# Mutating a minibinder against a ParB/Sulfiredoxin domain protein

The target was a ParB/Sulfiredoxin domain-containing protein from the Chryseobacterium group, and the sequence used may be just one domain of it.

Target sequence: MFCHTPADDDYDSARNYLELLFPEEKAAELVEQLKKAEIKLKKAKDIMRASRLDLLPMDNQFVQYDIHKARRKELMGPIMLVRGNERLIIADGFHRMCAAYYLGEEIEIPCLIV

Starting binder, 85 residues: GSARERRAFAKEVLEIFKDFAKRLKENGLDEKDYMLFPYRSTGQITLIHEKTGLTITRRYPPDNLKDMRKVADEVFDEMIKIHKQ

Structure prediction before any mutation:
């Protein structure tokens, strides 16, 4: 389902999102930390609970695409996570995290956490 | 509420995906070549054969899971018939 190596686009996605939450300099720093982070395995249910986000509905076409990818055993990059003051921030991989949750909330997902 | 309805829809979609994969295998077809997209809000089911772009779309009454399953089966039957030649 997942691989341990992010795509270059995944880091760009994380930076674009983090720039909405932090000044550009801080977002760039967080991305550099993500590039150096060690892969950790976390359960989809724990990530969702810590993020305090609502699960995207099954109607979401990108979630359904990621479910199909997972069922086909296509490789997808690790979830990129940032420890916030009040919640875990999902900087990249929200659709594929939701897809994993639907397939089994106990599924362990490779993550980069800073 | 709507959370309960979303969970019921998601459960049915996942069962349909499992059933479709089984039916493809039984007919000598590779599930990796196909994507099924059931949409609750529009009452629409779309099945795509990725290699050819062949697409079958049918509608069912929105929020009716029994009719969704019936229409999904019809879409499966049609696609399989086309590709079993």
């Amino acid at each position: 389902m997942f691989c341990h190596t992010p795509a270059d686009d995944d880091y760009d996605s994380a930076r674009n999102y983090l720039e909405l939450l932090f000044p550009e300099e801080k977002a760039a720093e967080l991305v550099e930390q993500l590039k150096k982070a060690e892969i950790k395995l976390k359960k989809a249910k724990d990530i969702m609970r810590a993020s305090r986000l609502d699960l995207l509905p099954m109607d979401n076409q990108f979630v359904q695409y990621d479910i199909h990818k997972a069922r086909r055993k296509e490789l997808m990059g690790p979830i990129m996570l940032v420890r916030g003051n009040e919640r875990l921030i999902i900087a990249d991989g929200f659709h594929r995290m939701c897809a994993a949750y639907y397939l089994g909330e106990e599924i362990e997902i490779p993550c980069l956490i800073v | 509420g709507s959370a309960r309805e979303r969970r019921a829809f998601a459960k049915e979609v996942l069962e349909i995906f499992k059933d479709f994969a089984k039916r493809l295998k039984e007919n000598g077809l590779d599930e990796k070549d196909y994507m099924l997209f059931p949409y609750r809000s529009t009452g629409q089911i779309t099945l795509i054969h990725e290699k050819t772009g062949l697409t079958i779309t049918r509608r069912y009454p929105p929020d009716n899971l029994k009719d969704m399953r019936k229409v999904a089966d019809e879409v499966f039957d049609e696609m399989i018939k086309i590709h079993k030649q």

The site on the target comprised a loop carrying Pro57, Met58 and Asp59, a helical stretch from Gln61 to Arg72, and Tyr102 and Leu103 on another helix. The binder laid its first helix across Met58 and Ile67, while its first strand and the flanking loops ran from Arg72 to Asp59.

Every structure and outcome here was computed, and none was measured in an assay. Each mutant was built on the best design so far, the current lead, and compared with it.

## The helix ends and the middle of the strand

The first mutant was R6N/K18A, both in the binder's first helix. Arg6 had made no consistent contact with the target, and Lys18 only grazed its Arg71. The pair scored far above the starting design and became the current lead. Asn6 lay against the target's Pro57 and hydrogen-bonded to Tyr102 and the Met58 backbone. Ala18 still only grazed Arg71, which now also met the binder's Glu31. A short amide anchoring the helix is the appealing explanation, but neither mutation was tested alone.

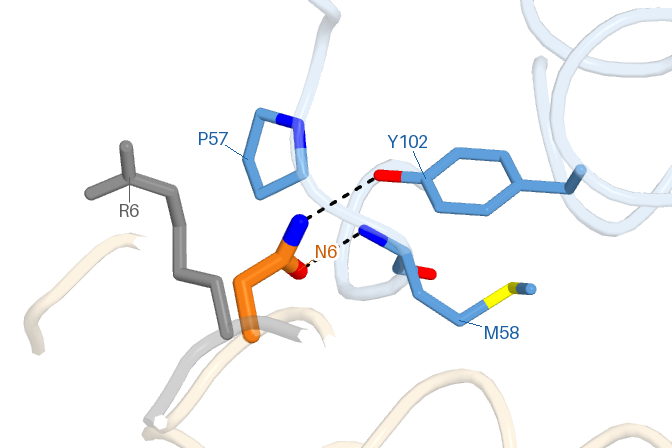
R6N beside Pro57, Met58 and Tyr102, with the old side chain gray, the new one orange and the target's residues blue. In every panel, a dashed line is a polar contact in that particular model; a bond that most other predictions lack is treated as absent in the text.

P38Y altered a strand proline whose backbone hydrogen-bonded to the target's Gln64. This mutant scored far below the current lead. Tyr38 kept the bond and leaned on Met58, Asp59 and Gln64, but the binder's Phe9 lost Met58 and Asp59, and Asn6 lost its bond to Met58. The new ring probably competed for a surface the helix already covered.

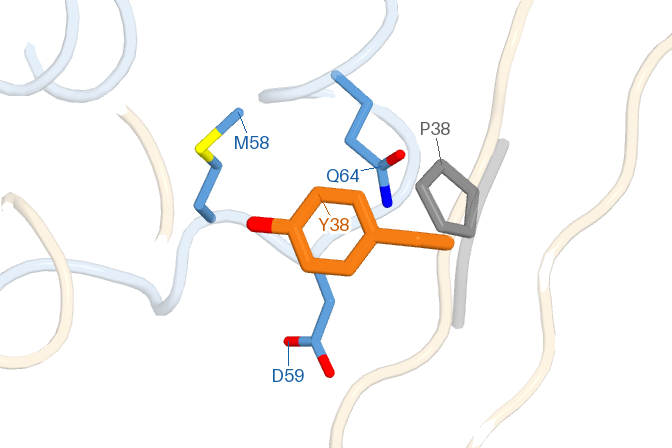
P38Y with the target's Met58, Asp59 and Gln64.

In the helix, A10V enlarged an alanine that rested against the target's Met58 and Tyr102. It scored far below the current lead, and no reliable complex was predicted. The space likely fits a methyl group but not a branched side chain, and valine also favors helices less than alanine does.

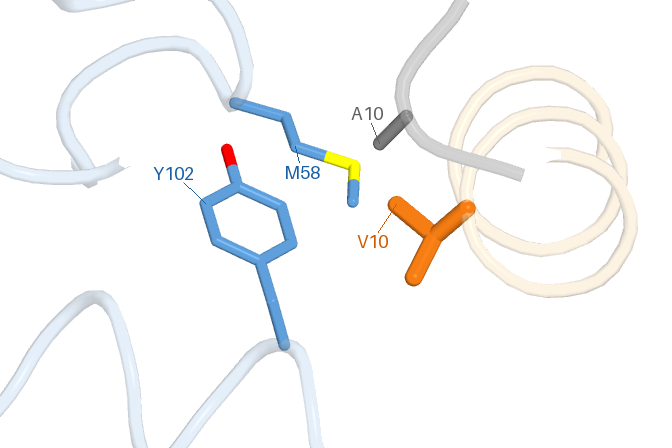
A10V with the target's Met58 and Tyr102.

## The strand aromatics and the helix face

F37W/Y39L changed the strand at Phe37, which lay on the target's Gln64 and His68, and at Tyr39, which covered Asp59 and Gln61. Together they scored far below the current lead. Trp37 traded His68 for Gln61, and Leu39 hardly reached Asp59. The binder's Met35 picked up Gln64 and Glu50 picked up His68, but Asn6 lost its hydrogen bonds and Leu14 left Ile67. The binder seems to have shifted as a whole, and either mutation could have been responsible.

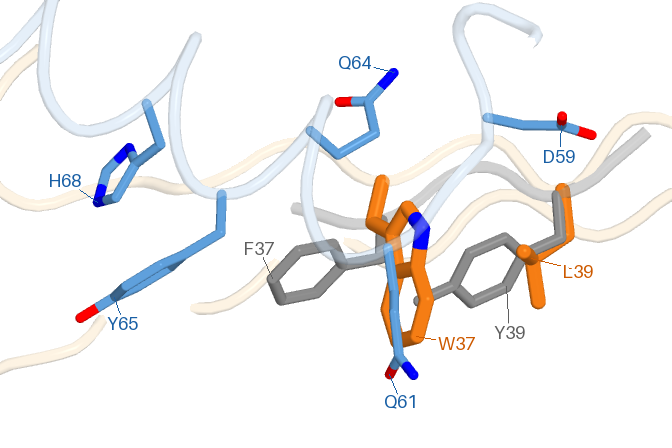
F37W/Y39L with the target's Asp59, Gln61, Gln64, Tyr65 and His68.

A18L put a larger side chain on the helix where alanine just brushed the target's Arg71. The result scored far below the current lead and gave no trustworthy pose. Such a marginal contact explains little. Since both lysine and alanine had been accommodated, leucine's branched bulk may have been the trouble.

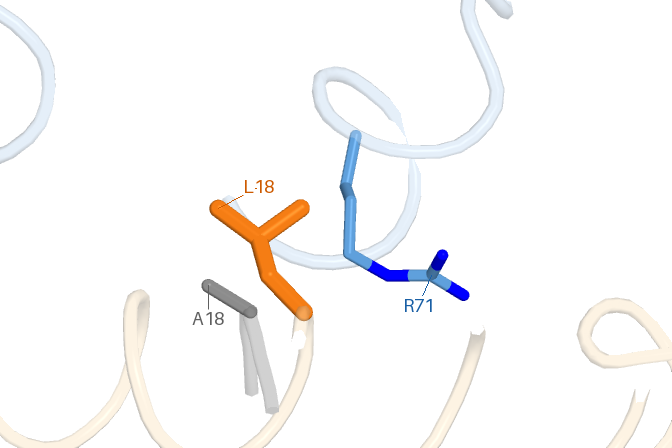
A18L with the target's Arg71.

F37Y added a hydroxyl to the binder ring lying on the target's Gln64 and His68. That was enough to score far below the current lead, with no dependable docking. Perhaps the ring's tip had no room for another atom, or no partner for a polar one.

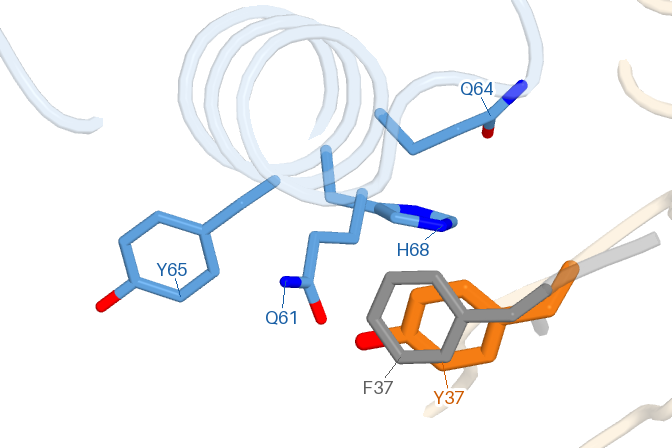
F37Y with the target's Gln61, Gln64, Tyr65 and His68.

F9Y made the same substitution in the helix, where Phe9 sat against the target's Met58 and Asp59. It too scored far below the current lead, leaving the binder's placement uncertain. A hydroxyl there may have crowded the target loop or been buried without a hydrogen bond.

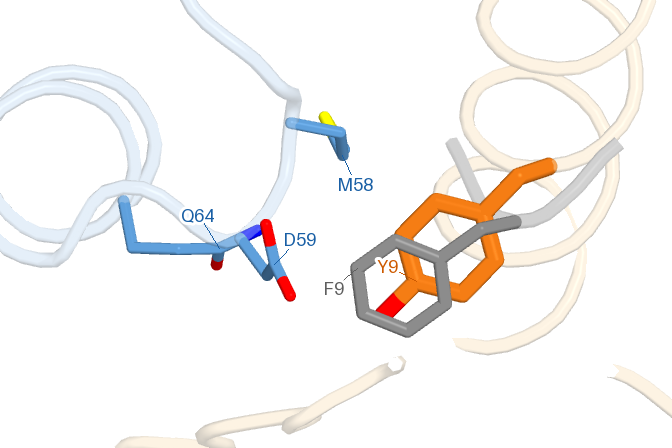
F9Y with the target's Met58, Asp59 and Gln64.

## Around Arg71 and Arg72

K32Y replaced a binder loop lysine that lay against the target's Arg72 and hydrogen-bonded to it through the backbone. The mutant scored far below the current lead. Tyr32 touched both Arg71 and Arg72, but the backbone bond was gone, as were Asn6's hydrogen bonds and Leu14's contact with Ile67. Fitting the ring may have pulled the binder out of position, at a cost felt across the interface.

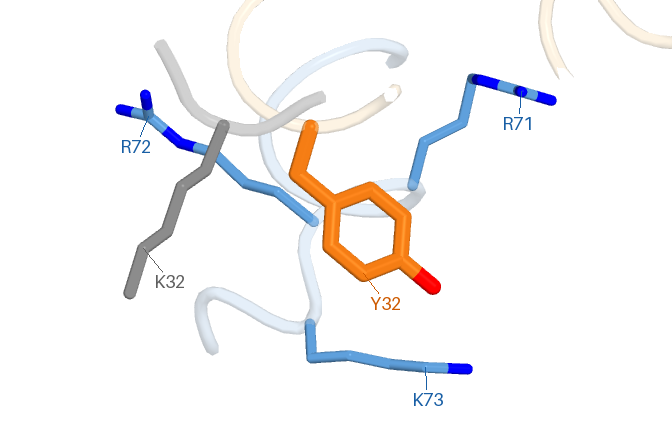
K32Y with the target's Arg71, Arg72 and Lys73.

Phe17, in the binder's helix, spanned the target's Ile67, His68 and Arg71, and F17E swapped it for an acid. This scored far below the current lead. Glu17 formed a salt bridge with Arg71 but gave up Ile67 and His68. Contacts from Asn6 to Pro57, Leu14 to Ile67 and Glu31 to Arg71 also disappeared. An exposed ion pair was apparently a poor trade for broad nonpolar packing.

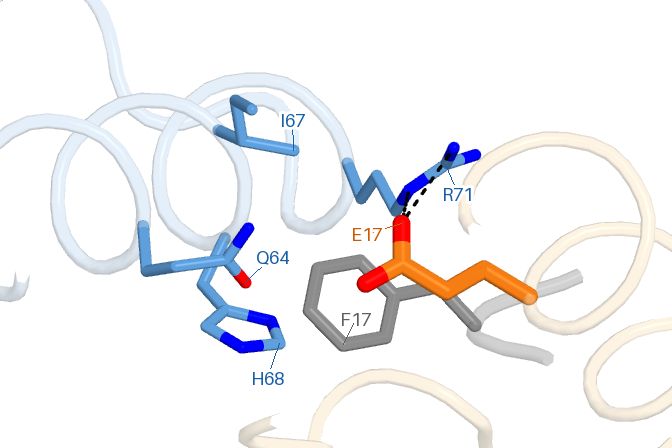
F17E with the target's Gln64, Ile67, His68 and Arg71.

## Along the strand and its loops

S41R changed the loop after the strand, where Ser41 hydrogen-bonded to the target's Asp59 through both backbone and side chain. It scored above the current lead and took its place. Arg41 kept the backbone bond and made a salt bridge with Asp59. Opposite charges probably helped, and here no nonpolar packing had to be sacrificed.

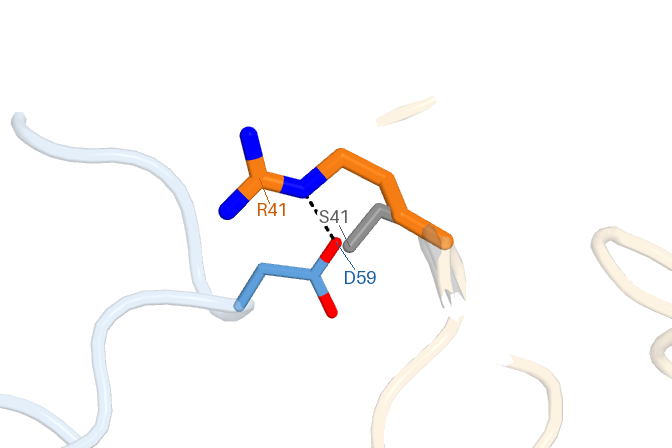
S41R with the target's Asp59.

E31Q/F37D removed one charge and introduced another. The binder's Glu31 now had a salt bridge with the target's Arg71, and Phe37 lay across Gln64, Tyr65 and His68. The double mutant scored far below the current lead, without a credible pose. Losing the ion pair and putting a carboxylate where a ring had packed could each have hurt, and their effects could not be separated.

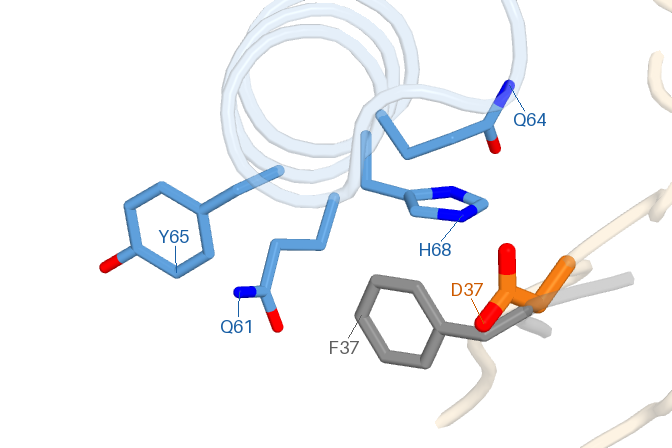
F37D with the target's Gln61, Gln64, Tyr65 and His68.

Y39F took the hydroxyl off the strand tyrosine covering the target's Asp59 and Gln61. Scoring above the current lead, it was carried forward. Phe39 touched the same residues, so the contacts did not explain the gain. The ring may have supplied the useful packing, while the hydroxyl cost something to strip of water.

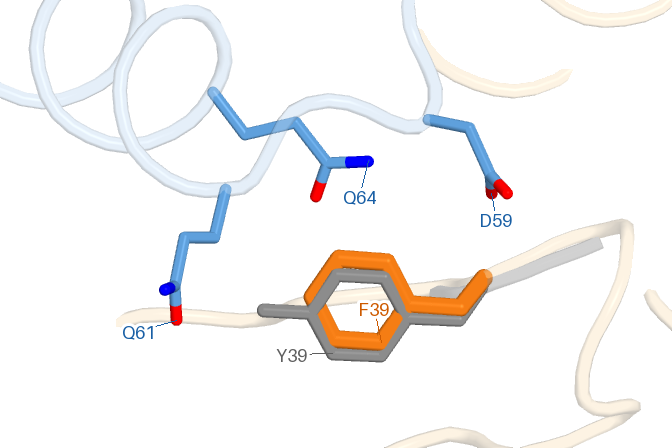
Y39F with the target's Asp59, Gln61 and Gln64.

K32A trimmed the loop lysine that packed against the target's Arg72 and bonded to it through the backbone. It scored below the current lead. Ala32 scarcely met Arg72, and extra packing of the binder's Arg41 on Asp59 did not compensate. Tyrosine had also lost the backbone bond, suggesting that lysine's long, flexible chain helped seat this loop.

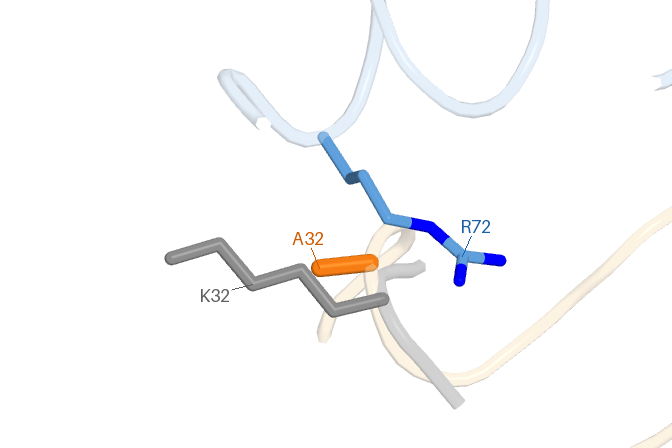
K32A with the target's Arg72.

## The helix against Met58

N6H replaced the binder asparagine that touched the target's Pro57 and hydrogen-bonded to Tyr102 and the Met58 backbone. This mutant scored far below the current lead, and no convincing complex emerged. Histidine can form hydrogen bonds, but its ring probably could not match the compact amide's geometry, which would also fit arginine's lack of steady contact there.

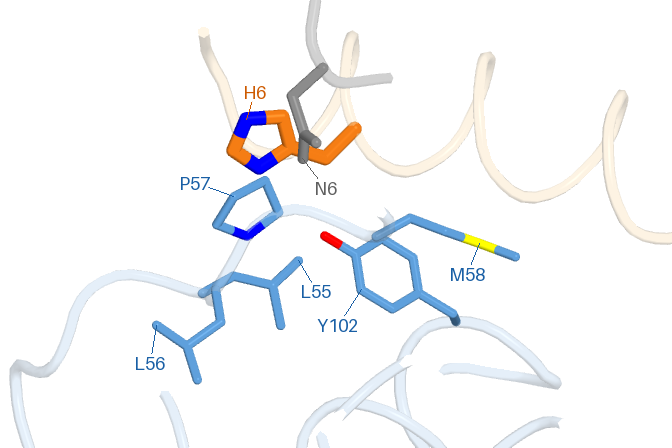
N6H with the target's Leu55, Leu56, Pro57, Met58 and Tyr102.

With L14M, methionine replaced a helix leucine nestled against the target's Met58 and Ile67. It scored below the current lead. Met14 kept both contacts and reached Leu103 as well, so lost contacts were not the explanation. Methionine's flexibility may have made it costlier to hold in place.

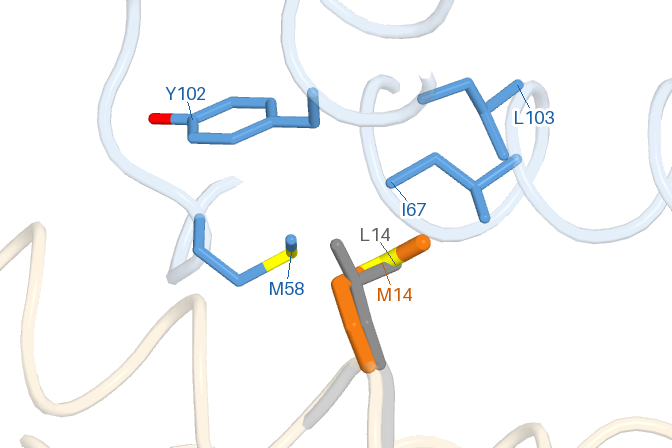
L14M with the target's Met58, Ile67, Tyr102 and Leu103.

F9N put a small amide in place of the helix ring on the target's Met58 and Asp59. The mutant scored far below the current lead. Asn9 made no lasting contact, and the helix moved: Asn6 left Pro57, Met58 and Tyr102 to bond with the Leu55 backbone, while the binder's Ala3 met Leu55 and Tyr101. Taken with F9Y, this suggested that a plain nonpolar ring held the helix in register.

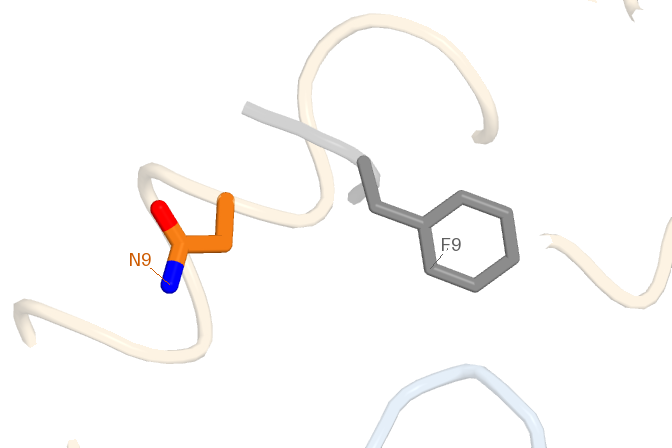
F9N with the old binder laid onto the new pose, where no target residue is close enough to be drawn.

## What this target wants from a binder

The best design carried R6N/K18A/Y39F/S41R and scored far above the start, with a confidently predicted interface. In this model Arg41 retained its backbone bond to Asp59 but not the salt bridge, so that ion pair remained uncertain.

Final binder: GSARENRAFAKEVLEIFADFAKRLKENGLDEKDYMLFPFRRTGQITLIHEKTGLTITRRYPPDNLKDMRKVADEVFDEMIKIHKQ

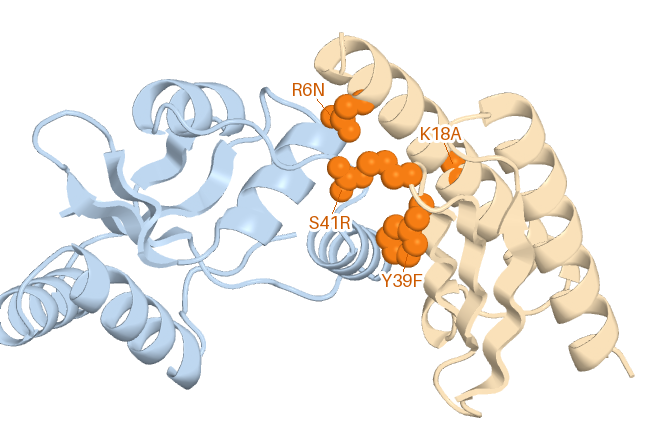
The final complex, with the target pale blue, the binder pale orange and the side chains that differ from the start as orange spheres.

The predictions favored a close-fitting nonpolar helix face, with the binder's Phe9, Ala10, Val13 and Leu14 around the target's Met58, and Phe17 across Ile67, His68 and Arg71. Beside that patch they favored a compact amide, Asn6, bonding to Tyr102 and the Met58 backbone.

Along the strand, the modelled binder made backbone hydrogen bonds to the target's His68, Gln64 and Asp59, with phenylalanine preferred at binder positions 37 and 39. Charged residues suited the edges: Arg41 near the target's Asp59, Lys32 along Arg72, and Glu31 and Glu50 paired with Arg71 and Arg72, although neither acid was tested alone.

The predictions argued against hydroxyls on the binder's rings at 9, 37 and 39, against the bulkier replacements tried at 10, 18 and 38, and against trading the rings at 9 and 17 for polar groups. New contacts were generally not worth having when they displaced existing ones.